Scientist: The target is a GIY-YIG domain-containing protein from Brachyspira: MEDNKSYYVYIILCETDSYYTGITNDLINRFNKHAKGRGANYTKFRKPLRYLSAWKVENVNIALSVEHYIKSVDKKIKTMFIENKRLLKSYYIKEMKNKKKDFNINISIKSLSKKDIEYINNSVYNNTI

The starting binder is an antibody Fv: VH: QVQLQESGPGLVKPSETLSLTCTVSGFVVKGYLGHWVRQAPGKGLEWLGVISGIGRTGYNTPFTSRLTISVDTSKNQFSLKLSSVTAADTAVYYCARLDLLAIAHWGQGTLVTVSS VL: EIVLTQSPDFQSVTPKEKVTITCRASQSISTDLHWYQQKPDQSPKLLIKHADTLASGIPSRFSGSGSGTDFTLTINSLEAEDAATYYCQQHKGNPLTFGQGTKLEIK

A model of the two together, with the target as the first chain:
Amino acid sequence: MEDNKSYYVYIILCETDSYYTGITNDLINRFNKHAKGRGANYTKFRKPLRYLSAWKVENVNIALSVEHYIKSVDKKIKTMFIENKRLLKSYYIKEMKNKKKDFNINISIKSLSKKDIEYINNSVYNNTI
Amino acid sequence: QVQLQESGPGLVKPSETLSLTCTVSGFVVKGYLGHWVRQAPGKGLEWLGVISGIGRTGYNTPFTSRLTISVDTSKNQFSLKLSSVTAADTAVYYCARLDLLAIAHWGQGTLVTVSS
Amino acid sequence: EIVLTQSPDFQSVTPKEKVTITCRASQSISTDLHWYQQKPDQSPKLLIKHADTLASGIPSRFSGSGSGTDFTLTINSLEAEDAATYYCQQHKGNPLTFGQGTKLEIK
């Protein structure tokens, strides 16, 4: 099926009270890679604890662009996006319009619910170390 | 509801080890960071240390030689041991959990008195 | 280690008045500063996070401001229940540190 790929931009809490932003098409598998030190250089030294938030996006190019945007803002703004997930899309579009006048604003960025995040975190707790 | 509760002896003799347990409910310790903070009577708050739910610790500098923080994920608990105590260690001890990088959840606190 | 110095140590205040408490950090901490309220015989309670963001359930008469090294907690119209000790706390890096506290009393 051509619609079997979902792309996610996510924020995880890591050891030493830090955030890490990444992308994946499989949130559970990606967490396991980070936990085993195979995910990113940052998470080799600061292991993941849980997902804080995630957004489903329509393709990998949007995922990379949104990931880059989230990495460019400070912890206060990241916290705002975690608490008010709907704000990410509007802030992202505003930033992209400032950079590119013909930016296509008809994009899909849809947050996972608190219950979806809880389900994923429970799955990784049960299946990891 | 997120809850944290300290337990342990309220009286400890000088030179012995202070031992406290934080029992939590409403969350699984494995995905979180547990903190210990104390407050001597009439004094301010003093951060002691932190443990991640997977066992990595960080201690405040004055305590590095005396403090051990541990986690037991099977019991949903984290614990504190402070060795070689003196009267200066008399304090209310709090366990706490962060929520988005701020300490939003505190236990009730337990007074530990160091006295002969 | 990041030292937080609060001012004043003590303040006797009249209800309905505006109260300002300051916290100065020994080095820049961006907006990684939080404020707590502690009433007698109670656990600390989070008031303000990330310098200026009101915690859930906190009345709007409380506000925070600042970045870098200088931070302010404001109570715009003091109520009797606001008599407490207030602490700032930084989360820029370990060890986490608290200010020495500011005690507010009602006249």

Where do they meet?

Colleague: Every structure and binding effect discussed here is computed, not measured. Numbering is sequential along each chain; H: and L: mark the antibody's heavy and light chains, and target residues have no prefix.

The heavy chain covers target loop and strand residues around E15, D17, L49 and R50. Both chains meet a helical stretch carrying K75, K76, T79, I82 and E83, so the site mixes charges with nonpolar patches.

Scientist: What does H:Y32H do in CDR-H1, where the tyrosine rests against R50?

Colleague: It ranks about the same, so the parent sequence, our best so far, stays. Histidine keeps the packing and adds a hydrogen bond to R50, with no evident benefit.

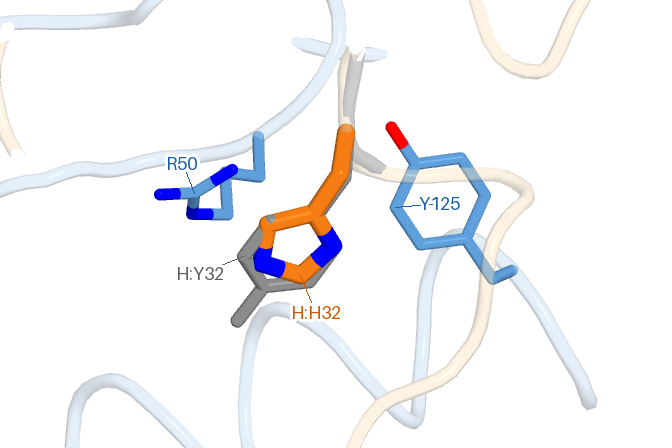
H:Y32H near R50 and Y125, with the old side chain gray, the new one orange and target residues blue. Here and below, any dashes link polar atoms that lie close in one sampled model; the text goes by what most predictions agree on, which may be fewer bonds.

Scientist: And H:K30R? That CDR-H1 lysine hydrogen-bonds to the backbone of T128.

Colleague: Predicted affinity is higher, and this becomes the parent sequence. Arginine hydrogen-bonds to T128 and the L49 backbone while lying against Y125. Its broad guanidinium group probably bridges parts of the target that lysine cannot span.

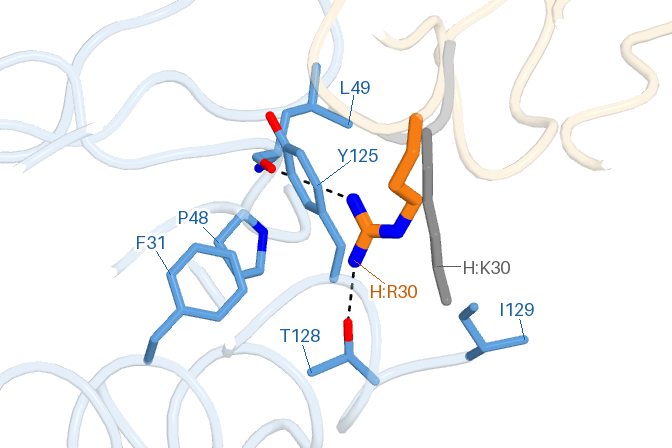
H:K30R with target residues including L49, Y125 and T128.

Scientist: What about L:D32Y with L:D52P? These aspartates, in CDR-L1 and CDR-L2, form salt bridges with K75 and K76 respectively.

Colleague: The variant ranks far worse and cannot be placed reliably on the target. Losing both charge pairs is a plausible cause, though proline might also distort its loop.

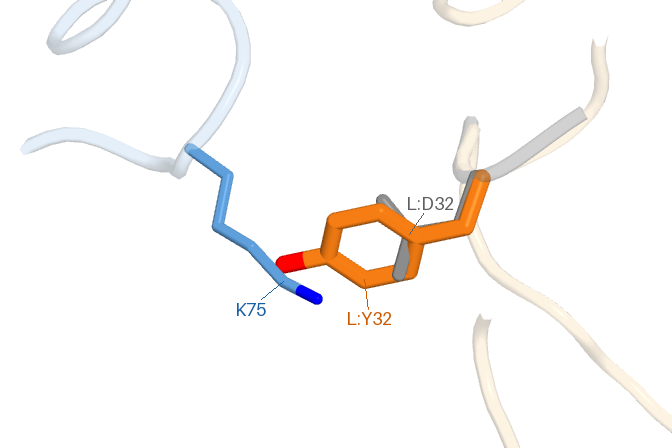
L:D32Y near K75, with the variant overlaid on the parent sequence's pose.

Scientist: Suppose H:L33P comes with H:L98R. The first leucine, in CDR-H1, touches D17 and L49; the second, in CDR-H3, touches D17.

Colleague: The ranking hardly moves, and neither is kept. Proline retains only L49, while arginine forms a salt bridge with D17. H:R56 gains a backbone hydrogen bond to E15 but also sits near the like-charged R46. Gains and losses may cancel.

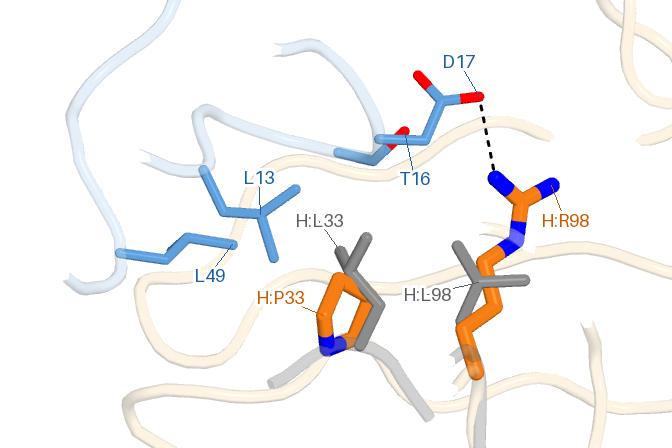
H:L33P and H:L98R with L13, T16, D17 and L49.

Scientist: How does L:D32W fare alone, replacing the salt-bridge partner of K75?

Colleague: Predicted affinity is much lower. Tryptophan lies against K75, but packing apparently cannot replace the negative charge. H:R30 and H:I54 also lose their contacts with L49.

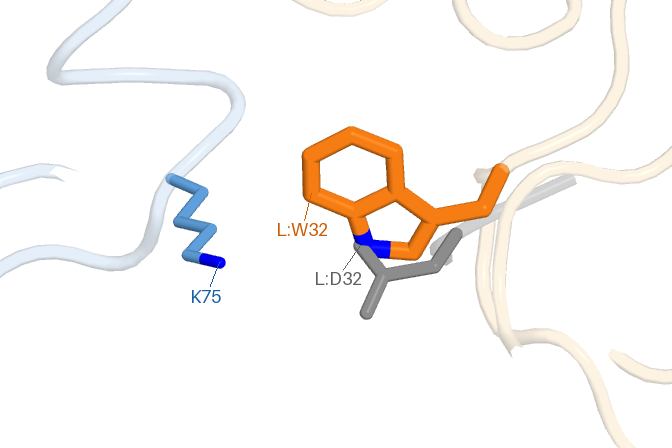
L:D32W beside K75.

Scientist: Back at the tyrosine against R50, what happens with H:Y32N?

Colleague: It ranks level with the parent sequence, which stays. Asparagine hydrogen-bonds to R50, so a ring seems dispensable. Elsewhere, H:L33 gains contact with L13, H:R97 comes near the like-charged R50, and H:R30 loses its bond to L49.

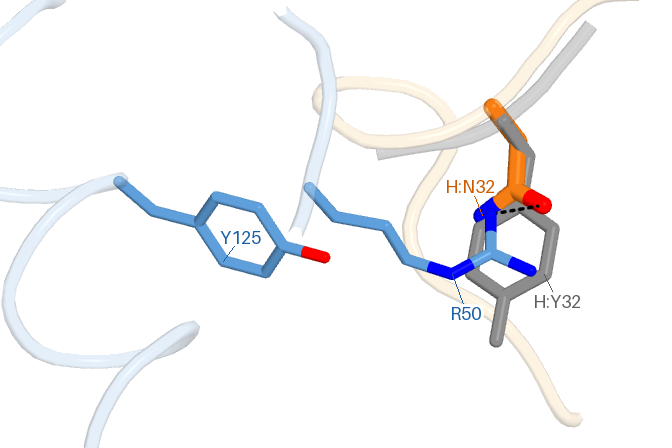
H:Y32N with R50 and Y125.

Scientist: Take H:R56K with H:L100D. The CDR-H2 arginine touches E15 and T16 and bonds to the F45 backbone. The CDR-H3 leucine nestles among L52, T79, I82 and E83.

Colleague: That pair ranks far worse, with no dependable binding geometry. I suspect the aspartate, which would put a negative charge in a largely nonpolar patch beside E83, but neither substitution is tested alone.

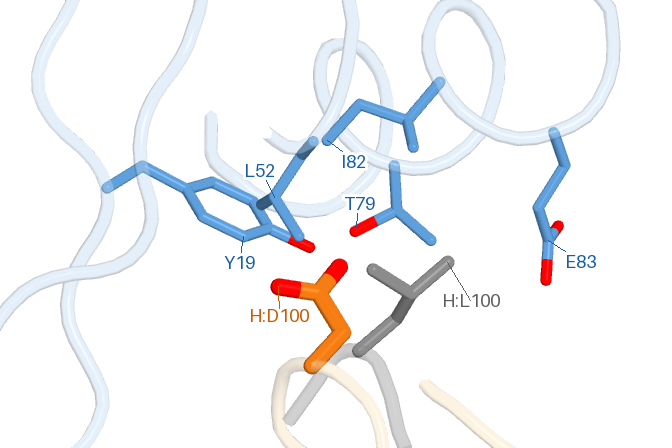
H:L100D among Y19, L52, T79, I82 and E83, with the variant overlaid on the parent sequence's pose.

Scientist: What about H:V28I with H:R30K? Both CDR-H1 residues touch Y125, and the arginine also bonds to L49 and T128.

Colleague: Predicted affinity is lower. Isoleucine still meets Y125, but lysine contacts only T128. That fits the earlier preference for arginine, although isoleucine's own effect is unresolved.

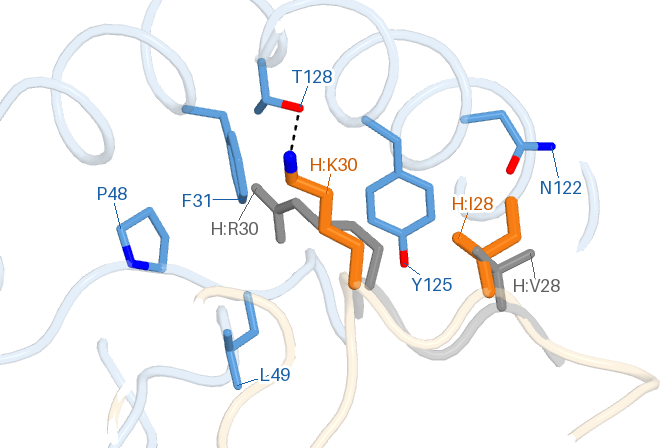
H:V28I and H:R30K with target residues including L49, N122, Y125 and T128.

Scientist: And H:Y32V, again replacing the ring against R50?

Colleague: It ranks far worse. Valine only grazes L49 and R50. H:R30 loses its L49 bond and H:R56 its T16 contact, though L:D32 and L:D52 gain packing against their lysine partners. Tyrosine, histidine and asparagine all engage R50, which a short, branched, nonpolar side chain seemingly cannot.

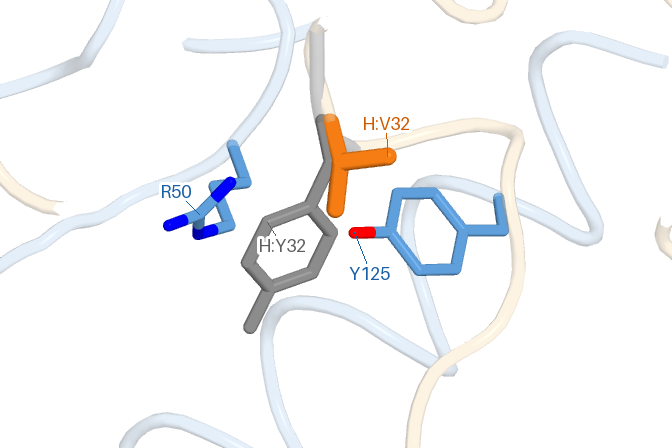
H:Y32V with R50 and Y125.

Scientist: What does H:R30G do, where arginine links L49, Y125 and T128?

Colleague: Predicted affinity is much lower, and the modelled complex is too uncertain to read contacts from. Glycine has no side chain to make that link and may also loosen the loop.

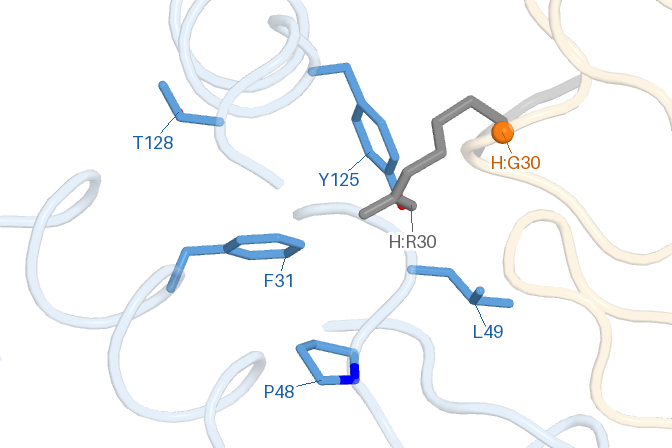
H:R30G with F31, P48, L49, Y125 and T128.

Scientist: How about L:D32I, at the aspartate paired with K75?

Colleague: This ranks far worse and gives no trustworthy placement. Every replacement here is uncharged and bulkier, and every such variant suffers. The salt bridge probably matters, though size may contribute.

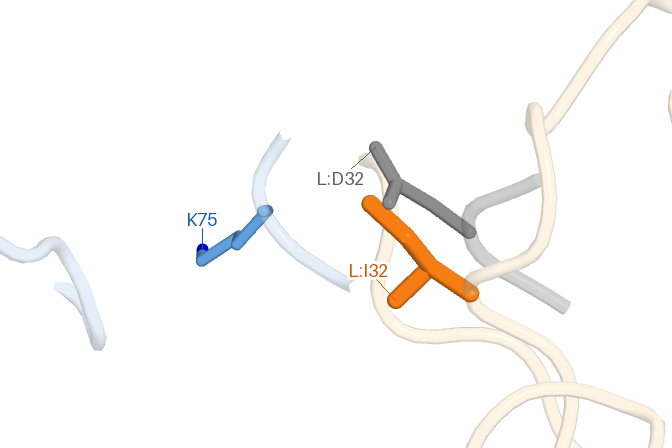
L:D32I beside K75.

Scientist: Consider H:L101S with L:G93S. The CDR-H3 leucine lies against D17, Y19 and K75, while the CDR-L3 glycine makes no consistent target contact.

Colleague: Predicted affinity is much higher, and both enter the parent sequence. H:S101 hydrogen-bonds to D17 and K75, whereas L:S93 still has no lasting contact. A small hydroxyl probably suits those charged neighbours better than leucine does, but an indirect contribution from L:G93S cannot be excluded.

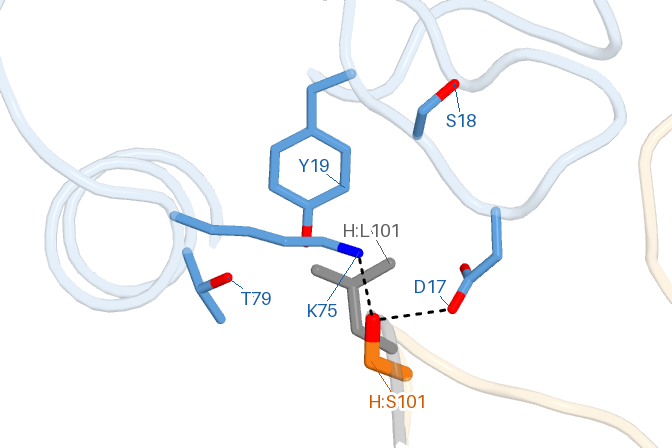
H:L101S with D17, S18, Y19, K75 and T79.

Scientist: What about H:G34L? That CDR-H1 glycine has no regular contact with the target.

Colleague: It ranks better and is carried forward. Leucine does not engage the target either, but neighbouring H:L33 gains contact with E15, while H:L98 eases away from D17. It may support the loop from within; the contacts alone do not explain the gain.

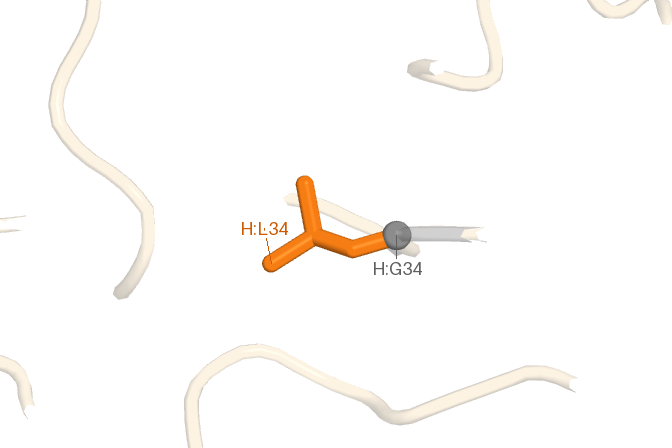
H:G34L, with no target residue close enough to be drawn.

Scientist: And H:I54V in CDR-H2, where isoleucine sits against E15, K47 and L49?

Colleague: Predicted affinity is essentially unchanged, so isoleucine stays. Valine reaches the same residues, suggesting that the extra carbon adds little.

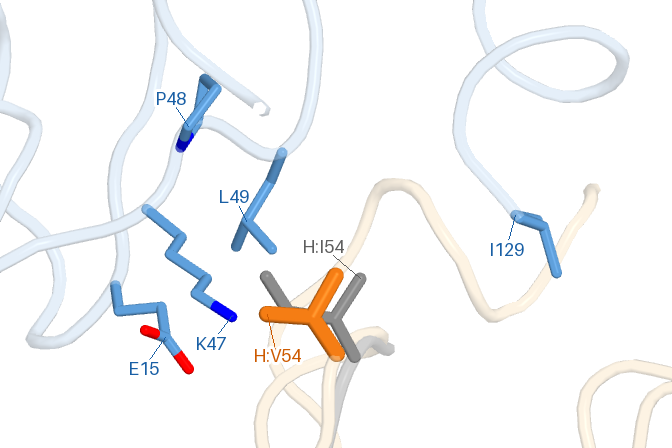
H:I54V with target residues including E15, K47 and L49.

Scientist: What if H:Y32W accompanies L:T31Q? The tyrosine rests on R50, and the CDR-L1 threonine just brushes K76.

Colleague: The variant ranks about the same and is not adopted. Tryptophan maintains the R50 packing, consistent with the other tolerated residues there. Glutamine touches and hydrogen-bonds to K76, but the pair shows no net benefit.

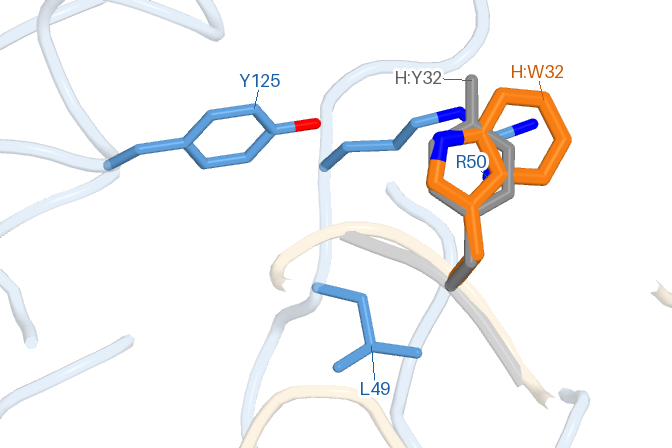
H:Y32W with L49, R50 and Y125.

Scientist: How does L:H91F fare? This CDR-L3 histidine hydrogen-bonds to D17.

Colleague: The ranking holds steady, and histidine remains. Phenylalanine has no persistent target contact, but H:L98 regains D17 and H:R56 adds a backbone hydrogen bond to E15. Either these compensate or the histidine's bond contributes little.

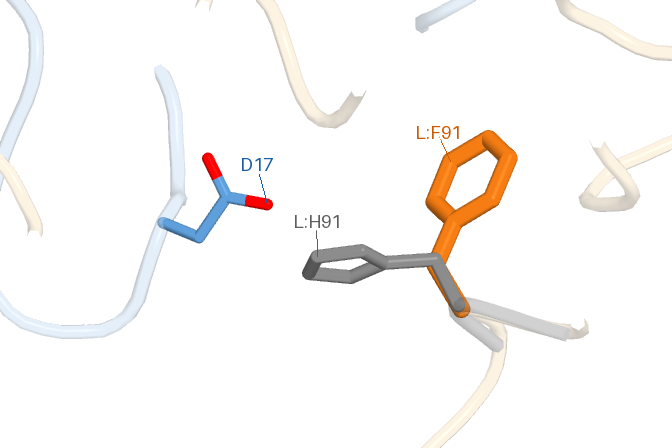
L:H91F near D17.

Scientist: And H:L98K, where the leucine now only skims D17?

Colleague: Predicted affinity is about the same, leaving the parent sequence in place. Lysine forms a salt bridge with D17 but sits near the positive K75. H:S101 loses its bonds to both, and H:L33 loses E15. The new charge pair seems to displace existing interactions.

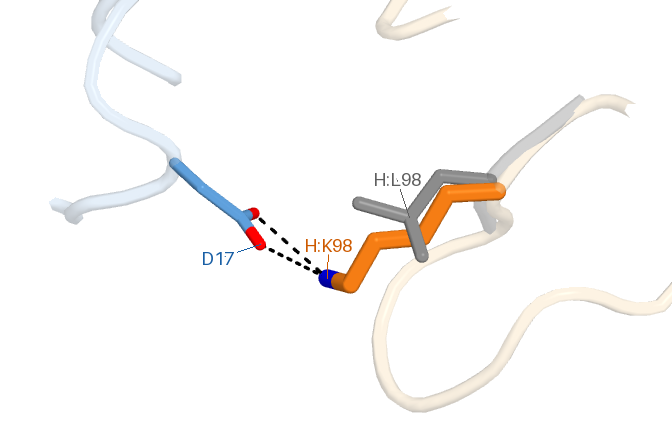
H:L98K near D17.

Scientist: Which design ranks best overall?

Colleague: The one carrying H:K30R, H:G34L, H:L101S and L:G93S. It ranks far better than the start, and its interface is confidently predicted: VH: QVQLQESGPGLVKPSETLSLTCTVSGFVVRGYLLHWVRQAPGKGLEWLGVISGIGRTGYNTPFTSRLTISVDTSKNQFSLKLSSVTAADTAVYYCARLDLSAIAHWGQGTLVTVSS VL: EIVLTQSPDFQSVTPKEKVTITCRASQSISTDLHWYQQKPDQSPKLLIKHADTLASGIPSRFSGSGSGTDFTLTINSLEAEDAATYYCQQHKSNPLTFGQGTKLEIK

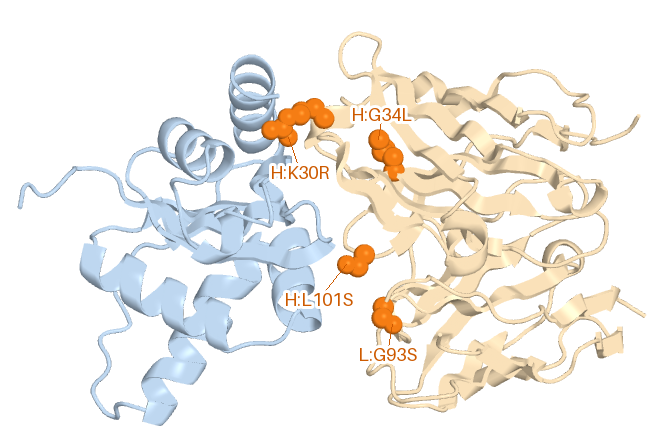
The whole final complex, with the target pale blue, the binder pale orange and side chains that differ from the start as orange spheres.

Scientist: What does this target want from a binder?

Colleague: The predictions favor arginine at H:30 to link L49, Y125 and T128, an aromatic or hydrogen-bonding residue at H:32 to engage R50, and aspartate at L:32 facing K75. They also favor leucine over glycine at H:34, and serine at H:101 between D17 and K75, though that serine is only assessed together with L:S93.

The modelled interface also keeps nonpolar H:L100 against L52 and I82, H:S52 and H:R56 around E15, and the charge pairs of L:D52 with K76 and L:K49 with E83, although no variant isolates their value. Either isoleucine or valine serves at H:54.

The predictions argue against glycine or lysine at H:30, valine at H:32, bulky uncharged residues at L:32 and, less certainly, an acid at H:100. Extra polar contacts are not automatically useful: variants with a positive residue at H:98 gain a salt bridge to D17 without higher predicted affinity.